The target, a DUF6129 domain-containing protein from Pseudomonadota: MMTPEQLASVVEQVTQHGLADSNLTYLRAHFPELHFTWCMDDDVCGPQPAAQGKGFNVYLVDGSNHCLCFTPSLEAASGVVIAELGEDDD

The starting binder, an antibody Fv: VH: QVQLVQSGAEVKKPGASVKVSCKASGYLSRRSVIHWVRQAPGQGLEWMGWIFVGNGFTNYAQKVQGRVTMTADTSTSTAYMDLRSLRSDDTAVYYCARERLNDTMDVWGQGTTVTVSS VL: DIVMTQTPLSLSVTPGQPASISCKSSQSVQFPDGINYLYWYLQKPGQPPQLLIYEGSNRFSGVPDRFSGSGSGTDFTLKISRVEAEDVGIYYCMQNFKLPYTFGQGTKVEIK

A model of the two together, with the target as the first chain:
């Protein structure tokens, strides 16, 4: 279960300090109850973002059934995928 | 290498709106952030907000929240700042500035003078 | 909001002499990895601001080595080892550690 306040805090932290390894370590330490995954936004198919930030989208995941599945619900969410927007295609 | 060229000076009455454009001479990458910074006559620099081009994410300074809209059009490589309900203390030079994601404002437009007077 | 306080607000310098500008933030602008989110800009007369120093101490591309930045956390200094006529203008510190981004009041540097 994830709160709107937790989601907003994650978005703010990533917006301010980026997707550097130091910031991901910071996020995991400060939100130990949440699972954090990083990928390229081009790799996400299907769901709409739960939030947007500077250079990234955020998707919710539920890990309660032995796999990580996208969920639209904060109540079902046990973590996030932070998806980096890449360069334009060549 | 990007150059930012802004629209020309504007004279407005209180209560009106102004829309300032900021055109990139080169390609405006979806990983670009366009900031807007203003400078009242004889005063310092005041950050107003940004737009992230790739997804349209905006963040506005509280002082202008509710009166400002920032947009970007990738097809024309142009960003816009629309300021509504103008007051005399909105008289300033308005700058756009580009940040490559997670850097800082390293390229600035020439500025657009907006004068709000009766 | 993080308040950025510059001192002095005005300097009058004989050409070839050093200048020093202080910038203090109301709270730390240093992230736990050691990076200082502190920047120095110069606004020459009639021009937009230009970046001089990023992350507290790194000179931006093309900036002469007579410019140096130092400090960490809340206390930062910009030094010009030998002021030249082209260095005239208003110097601003800026933080991008927390929203809203904020500038110092500016320090006007003049040649006497």
């Amino acid at each position: 279960m994830m709160t709107p306040e937790q989601l907003a805090s994650v978005v703010e932290q990533v917006t301010q300090h980026g997707l550097a390894d130091s910031n991901l370590t910071y996020l995991r330490a400060h939100f130990p109850e949440l699972h954090f995954t990083w990928c390229m936004d081009d790799d996400v198919c299907g769901p709409q973002p739960a939030a947007q930030g500077k250079g990234f989208n955020v998707y919710l995941v539920d890990g309660s059934n032995h796999c990580l599945c996208f969920t639209p619900s904060l109540e079902a969410a046990s973590g996030v995928v932070i998806a980096e927007l890449g360069e334009d295609d060549d | 290498q990007v150059q930012l060229v802004q629209s020309g000076a504007e004279v407005k009455k209180p209560g009106a709106s102004v829309k300032v454009s900021c055109k990139a001479s080169g390609y405006l990458s979806r990983r670009s952030v366009i900031h807007w910074v203003r400078q009242a006559p004889g005063q310092g620099l005041e950050w107003m907000g940004w737009i992230f081009v790739g997804n349209g994410f905006t963040n506005y300074a509280q002082k202008v929240q509710g009166r400002v809209t920032m947009t970007a059009d990738t097809s024309t490589s142009t960003a816009y700042m629309d300021l509504r309900s103008l007051r005399s203390d909105d008289t300033a030079v308005y700058y756009c500035a580009r940040e490559r994601l997670n850097d800082t404002m390293d390229v600035w437009g020439q500025g657009t003078t907006v004068t709000v007077s009766s | 909001d993080i308040v950025m306080t510059q001192t002095p607000l005005s300097l009058s310098v004989t050409p070839g002499q050093p200048a020093s500008i202080s910038c203090k933030s109301s709270q730390s602008v240093q992230f736990p990895d050691g990076i200082n989110y502190l920047y120095w800009y110069l606004q020459k007369p009639g021009q937009p601001p230009q970046l001089l120093i990023y992350e507290g101490s790194n000179r931006f591309s093309g900036v002469p080595d007579r410019f140096s930045g130092s400090g960490s956390g809340t206390d930062f200094t910009l030094k010009i080892s030998r002021v030249e006529a082209e260095d005239v203008g208003i110097y601003y510190c800026m933080q991008n550690f927390k929203l809203p981004y904020t500038f110092g009041q500016g320090t006007k540097v003049e040649i006497k």

The site has two parts. The heavy chain surrounds target Lys54 and reaches the acidic tail from Glu84 to Asp88, while the light chain covers a helical patch bearing target Gln16, His17, Ser22, Asn23 and Tyr26. Numbering is sequential along each chain, with no antibody scheme applied.

All structures and outcomes here are model predictions, and none has been tested experimentally. Each round is compared with the parent, the best design so far.

## Round 1: heavy-chain F57H

Is heavy-chain F57H enhancing, neutral or detrimental? It is predicted to be neutral. Phe57 lies against target Gln52, Gly53 and Lys54. Histidine leaves Lys54 but hydrogen-bonds to the Gln52 backbone, and nearby heavy-chain Asn55 gains hydrogen bonds too. Polar gains may offset lost packing, and the parent stays.

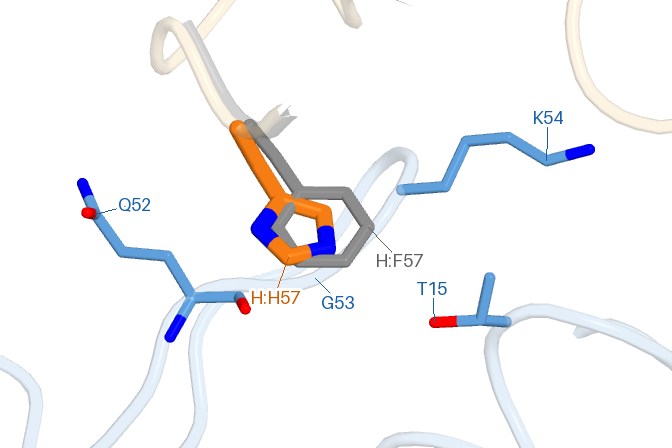
Heavy-chain F57H, with the old side chain in gray, the new one in orange, and target Thr15, Gln52, Gly53 and Lys54 in blue. These views use one predicted model apiece and draw its polar contacts as dashes; the text follows the consensus of the predictions, so the two can differ.

## Round 2: heavy-chain R100I

Does heavy-chain R100I make the binder less sticky? No, it is modelled as about equally sticky. Neither arginine nor isoleucine keeps steady contact with the target, which may be why removing the charge matters so little. Arg100 stays.

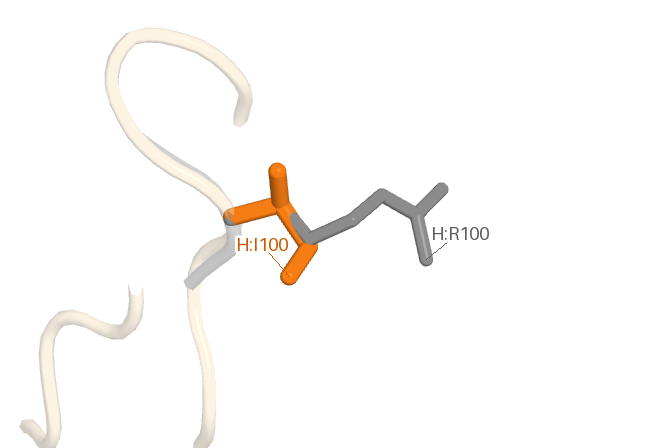
Heavy-chain R100I, with no target residue close enough to draw.

## Round 3: heavy-chain R30K

Does heavy-chain R30K improve the fit? No, predicted binding is unchanged. Arg30 only grazes the target's tail, whereas lysine hydrogen-bonds to the backbone of target Gly86 and rests against Glu87 and Asp88. The added contacts bring no evident benefit, and the substitution is set aside.

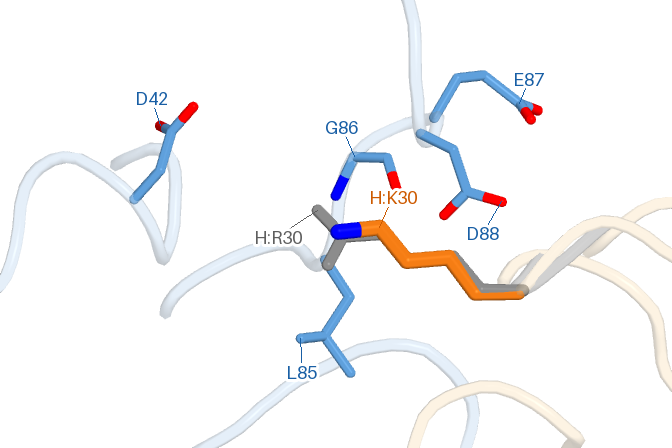
Heavy-chain R30K beside target Asp42 and Leu85 through Asp88.

## Round 4: light-chain N96F

What should we expect from light-chain N96F? Probably unchanged binding. The backbone of Asn96 hydrogen-bonds to target Gln16, while phenylalanine makes no lasting contact. That bond seems dispensable in this parent, which remains in place.

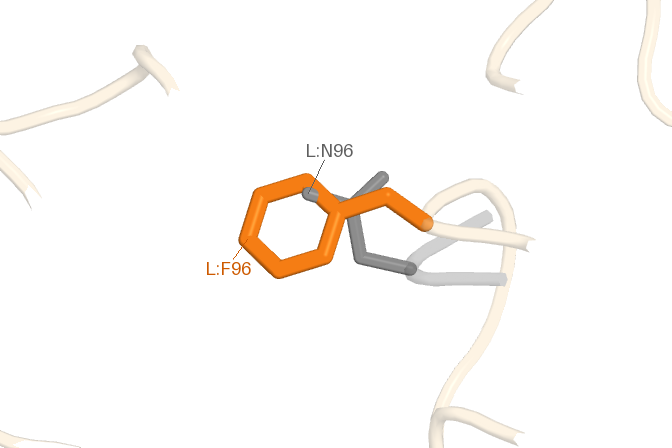
Light-chain N96F, with no target residue near enough to show.

## Round 5: light-chain Y101D

Does light-chain Y101D help, hurt or do neither? It helps predicted affinity, and the variant becomes the parent. Tyr101 skims target Gln16 and Lys54, and aspartate has no steady partner. Heavy-chain Asn55 also loses a bond to the backbone of target Phe56, and heavy-chain Phe57 leaves Lys54. These contacts do not explain the gain, though extra negative charge near the lysine might.

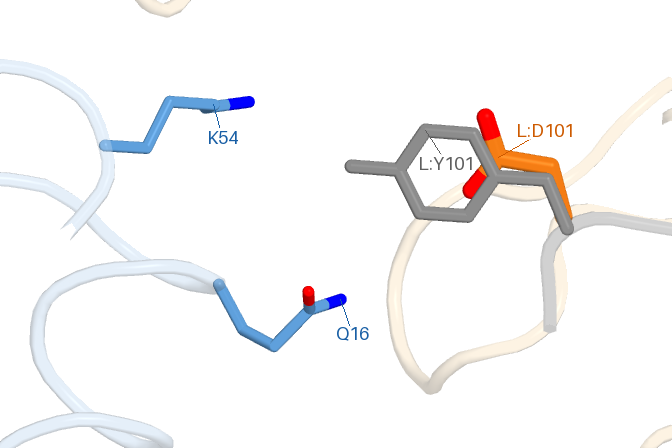
Light-chain Y101D near target Gln16 and Lys54.

## Round 6: heavy-chain F57V

Does heavy-chain F57V loosen the binder's grip? No, the computed grip tightens, and Val57 is carried forward. Valine touches target Gln52 and Gly53 just as the parent's phenylalanine does, although heavy-chain Leu101 slips off target Gly55. Since histidine was neutral in the starting design, a compact nonpolar group may suit this spot better than a ring.

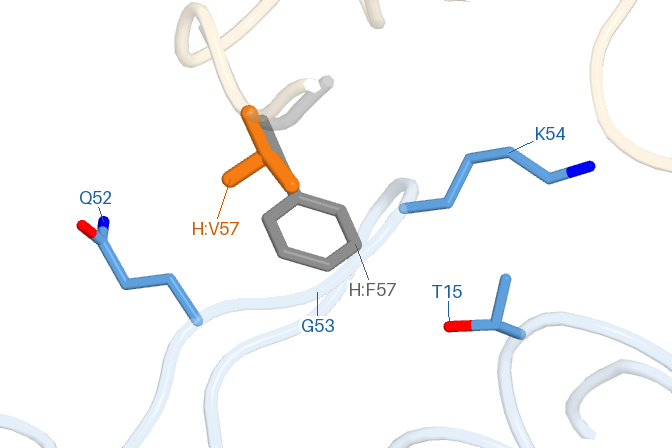
Heavy-chain F57V with target Thr15, Gln52, Gly53 and Lys54.

## Round 7: heavy-chain Y27Q/light-chain Y37D

Does heavy-chain Y27Q/light-chain Y37D improve complementarity? No, predicted binding worsens, and both substitutions are dropped. Heavy-chain position 27 gives up only a glancing contact with target Asp88. Light-chain Tyr37 both hydrogen-bonds to target His17 and presses against it, while the short aspartate hardly reaches. That looks like the greater loss, but neither change is tested alone.

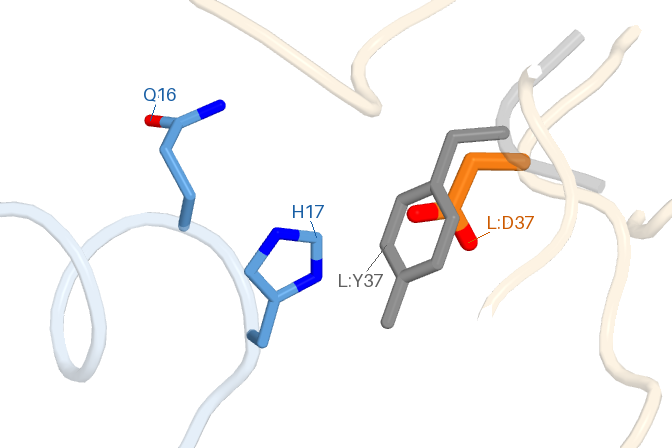
Light-chain Y37D beside target Gln16 and His17.

## Round 8: heavy-chain E99D

What is the likely result of heavy-chain E99D? Binding is expected to stay about the same. Glu99 forms a salt bridge with target Lys54, and aspartate, one carbon shorter, loses it. Heavy-chain Asp103 takes over the pairing, which plausibly compensates. The parent keeps Glu99.

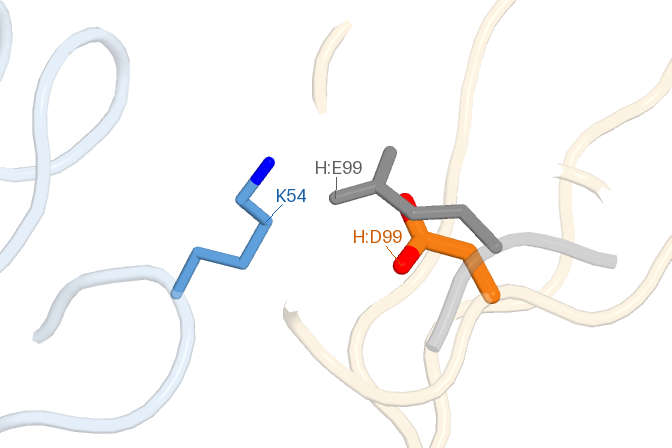
Heavy-chain E99D with target Lys54.

## Round 9: light-chain F31L

How would you classify the effect of light-chain F31L? It is detrimental to predicted affinity, so Phe31 stays. The ring spans target His17, Ser22, Asn23 and Tyr26, whereas leucine reaches only His17 and Tyr26. Being hydrophobic is apparently not enough to replace a broad, flat side chain.

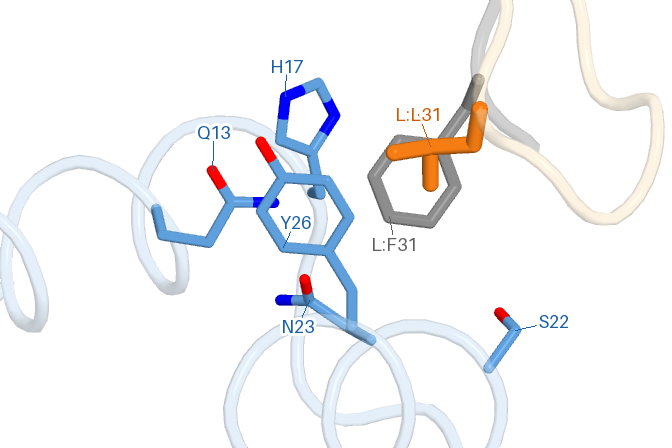
Light-chain F31L among target Gln13, His17, Ser22, Asn23 and Tyr26.

## Round 10: light-chain F31H

Is the binder less sticky with light-chain F31H? Yes, according to the prediction, and the parent stands. Histidine holds on to target His17 and Ser22 but loses Asn23 and Tyr26. Together with leucine, it suggests that this position needs to cover the whole patch.

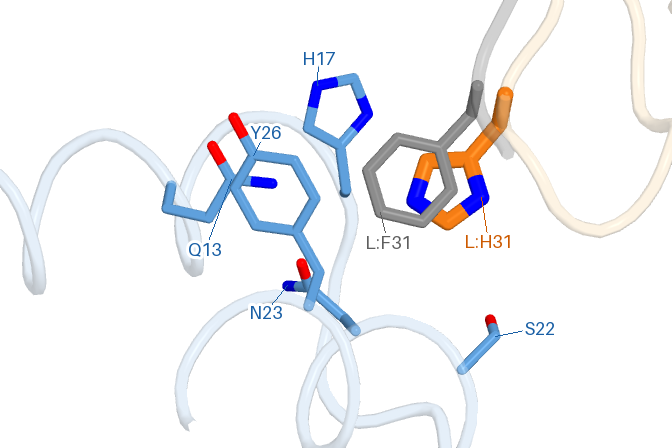
Light-chain F31H among target Gln13, His17, Ser22, Asn23 and Tyr26.

## Round 11: heavy-chain V33A

Does heavy-chain V33A make a better match for the target? No, modelled binding is unchanged, and valine remains. Val33 sits against target Lys54, which alanine scarcely reaches. With heavy-chain Trp50 and Phe52 also flanking that lysine, the valine may contribute little.

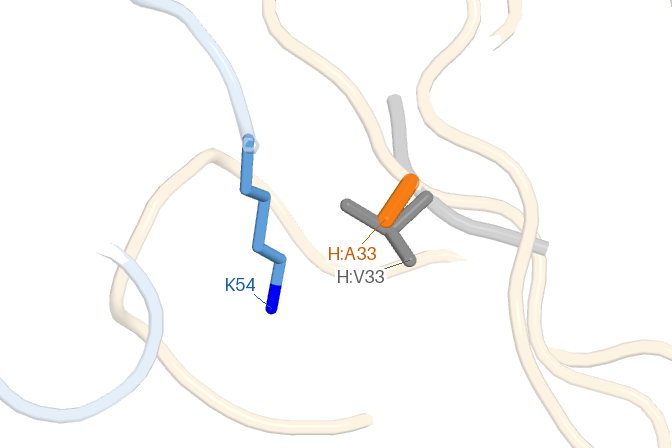
Heavy-chain V33A next to target Lys54.

## Round 12: heavy-chain R31K

What outcome would you expect for heavy-chain R31K? Probably unchanged binding, so Arg31 is retained. Lysine preserves the salt bridge to target Glu84 and the contact with Glu87, but drops a hydrogen bond to the Leu85 backbone. The positive charge seems to matter more than that bond.

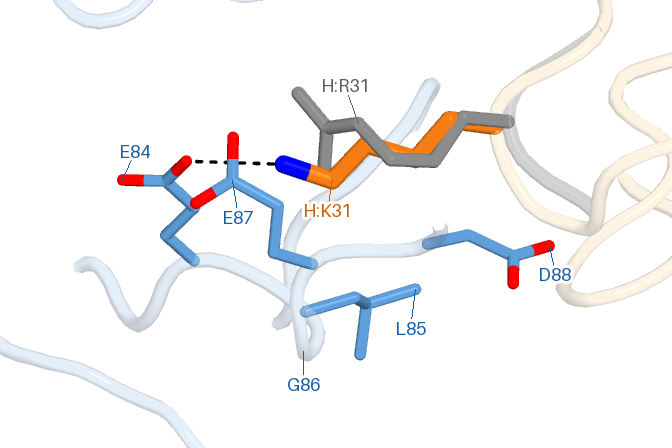
Heavy-chain R31K alongside target Glu84 through Asp88.

## Round 13: light-chain D33L

Is light-chain D33L favorable, neutral or harmful? It is very harmful to predicted binding and is discarded. Asp33 nestles against target Ser22 and hydrogen-bonds to it, while leucine does neither. Light-chain Tyr37 also loses its bond to target His17. New heavy-chain contacts, including a salt bridge from Arg31 to target Glu87, fail to compensate, suggesting that Asp33 anchors its loop on the helical patch.

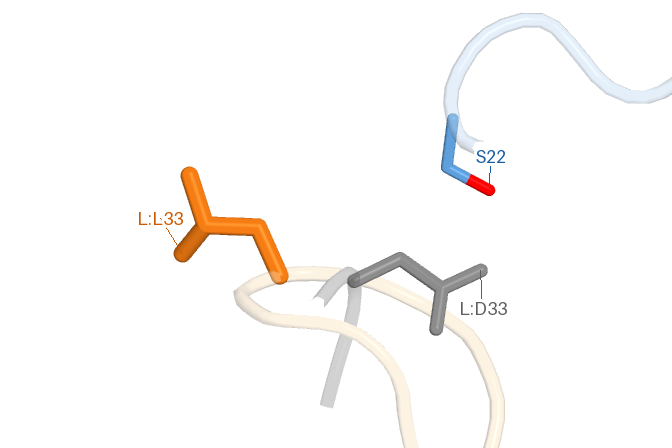
Light-chain D33L with target Ser22.

## Round 14: light-chain N96Y

Does light-chain N96Y weaken the hold on the target? Yes, the computed hold is weaker, and the parent stays. Tyrosine trades the backbone hydrogen bond to target Gln16 for a bond to target Lys54. Phenylalanine lost the same bond harmlessly in an earlier parent, so that loss alone is a poor explanation. The added hydroxyl, or the light-chain Asp101 now present, may make the difference.

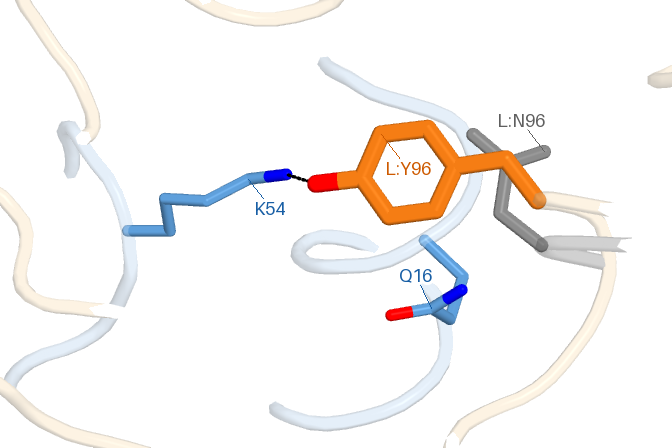
Light-chain N96Y near target Gln16 and Lys54.

## Round 15: heavy-chain E99Y

Does heavy-chain E99Y improve the interface? No, predicted binding worsens, and Glu99 stays. Its salt bridge to target Lys54 gives way to a faint touch from tyrosine. Heavy-chain Arg100 gains a bridge to target Glu87, but unlike with E99D, no other acid steps in at Lys54. The lysine appears to need a negative partner.

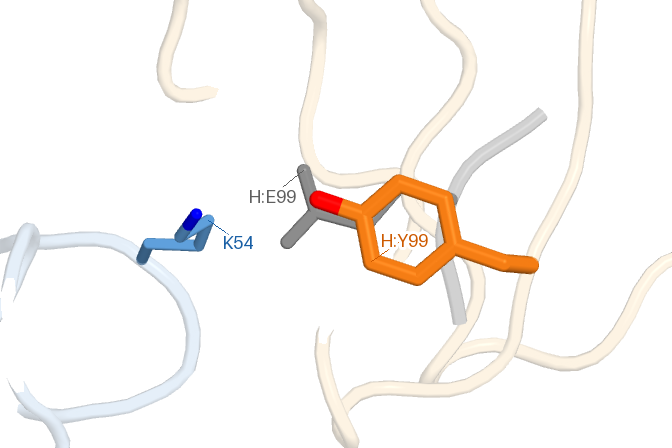
Heavy-chain E99Y with target Lys54.

## Round 16: heavy-chain S29F/W50E

What is the expected effect of heavy-chain S29F/W50E? Probably much weaker binding, so neither substitution is kept. In the parent, Ser29 hydrogen-bonds to target Asp88, and Trp50 lies against target Thr15 and Lys54. The variant cannot be placed reliably on the target, leaving its contacts unknown. Losing tryptophan's broad surface could be costly, but so could replacing a small polar serine with a ring.

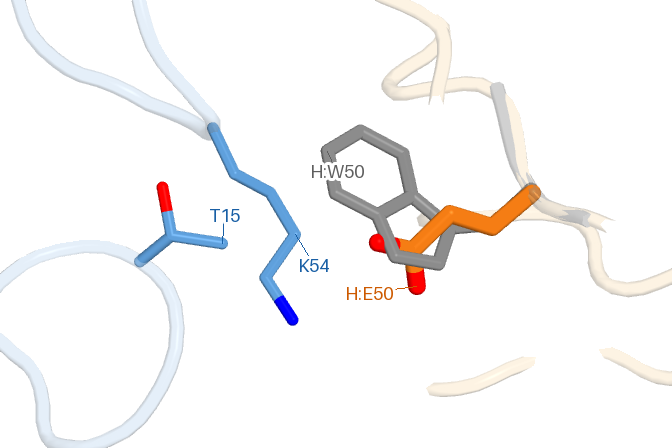
Heavy-chain W50E, laid onto the parent's pose, with target Thr15 and Lys54.

## Round 17: light-chain N96Q/L99N

Is light-chain N96Q/L99N enhancing, neutral or detrimental? It is predicted to be enhancing, and both substitutions are kept. Gln96 preserves the backbone hydrogen bond to target Gln16. Leu99 leans on that same glutamine, whereas Asn99 only brushes it and target Glu12. A polar residue may suit this polar surface better, but the contacts show no clear gain, and neither change can take the credit alone.

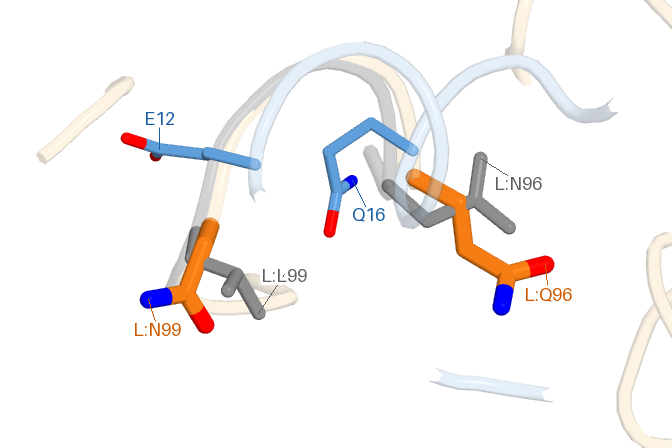
Light-chain N96Q/L99N with target Glu12 and Gln16.

## What this target wants

The best design overall: VH: QVQLVQSGAEVKKPGASVKVSCKASGYLSRRSVIHWVRQAPGQGLEWMGWIFVGNGVTNYAQKVQGRVTMTADTSTSTAYMDLRSLRSDDTAVYYCARERLNDTMDVWGQGTTVTVSS VL: DIVMTQTPLSLSVTPGQPASISCKSSQSVQFPDGINYLYWYLQKPGQPPQLLIYEGSNRFSGVPDRFSGSGSGTDFTLKISRVEAEDVGIYYCMQQFKNPDTFGQGTKVEIK

It carries heavy-chain F57V and light-chain N96Q/L99N/Y101D. It is predicted to bind far better than the start, and its interface is modelled with confidence.

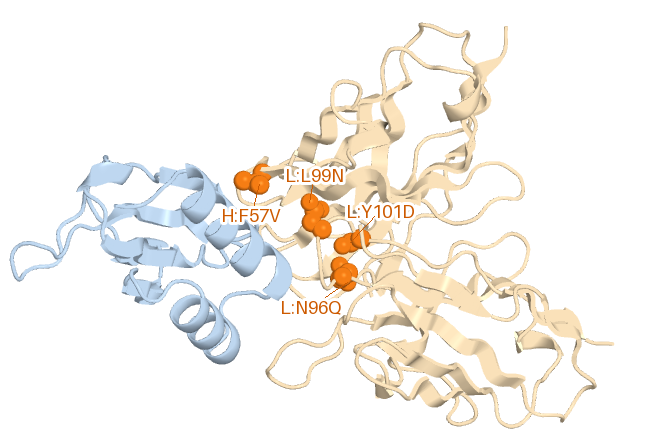
The whole final complex, with the target in pale blue, the binder in pale orange and the side chains that differ from the start as orange spheres.

Around target Lys54, the predictions favor an acidic partner, supplied by heavy-chain Glu99, with packing from heavy-chain Trp50 and Phe52. A compact valine suits heavy-chain position 57. At heavy-chain position 31, either arginine or lysine can pair with target Glu84.

On the helical patch, they favor the full ring of light-chain Phe31, the hydrogen bond from light-chain Asp33 to target Ser22, and probably light-chain Tyr37 against target His17. Polar side chains do well at light-chain positions 96, 99 and 101, the first two judged only as a pair.

The changes to avoid are shrinking light-chain Phe31, making light-chain Asp33 hydrophobic, putting tyrosine at light-chain position 96, combining heavy-chain S29F/W50E, and leaving target Lys54 without a countercharge. The predicted gains come from keeping the main anchors while fitting smaller or more polar residues around them.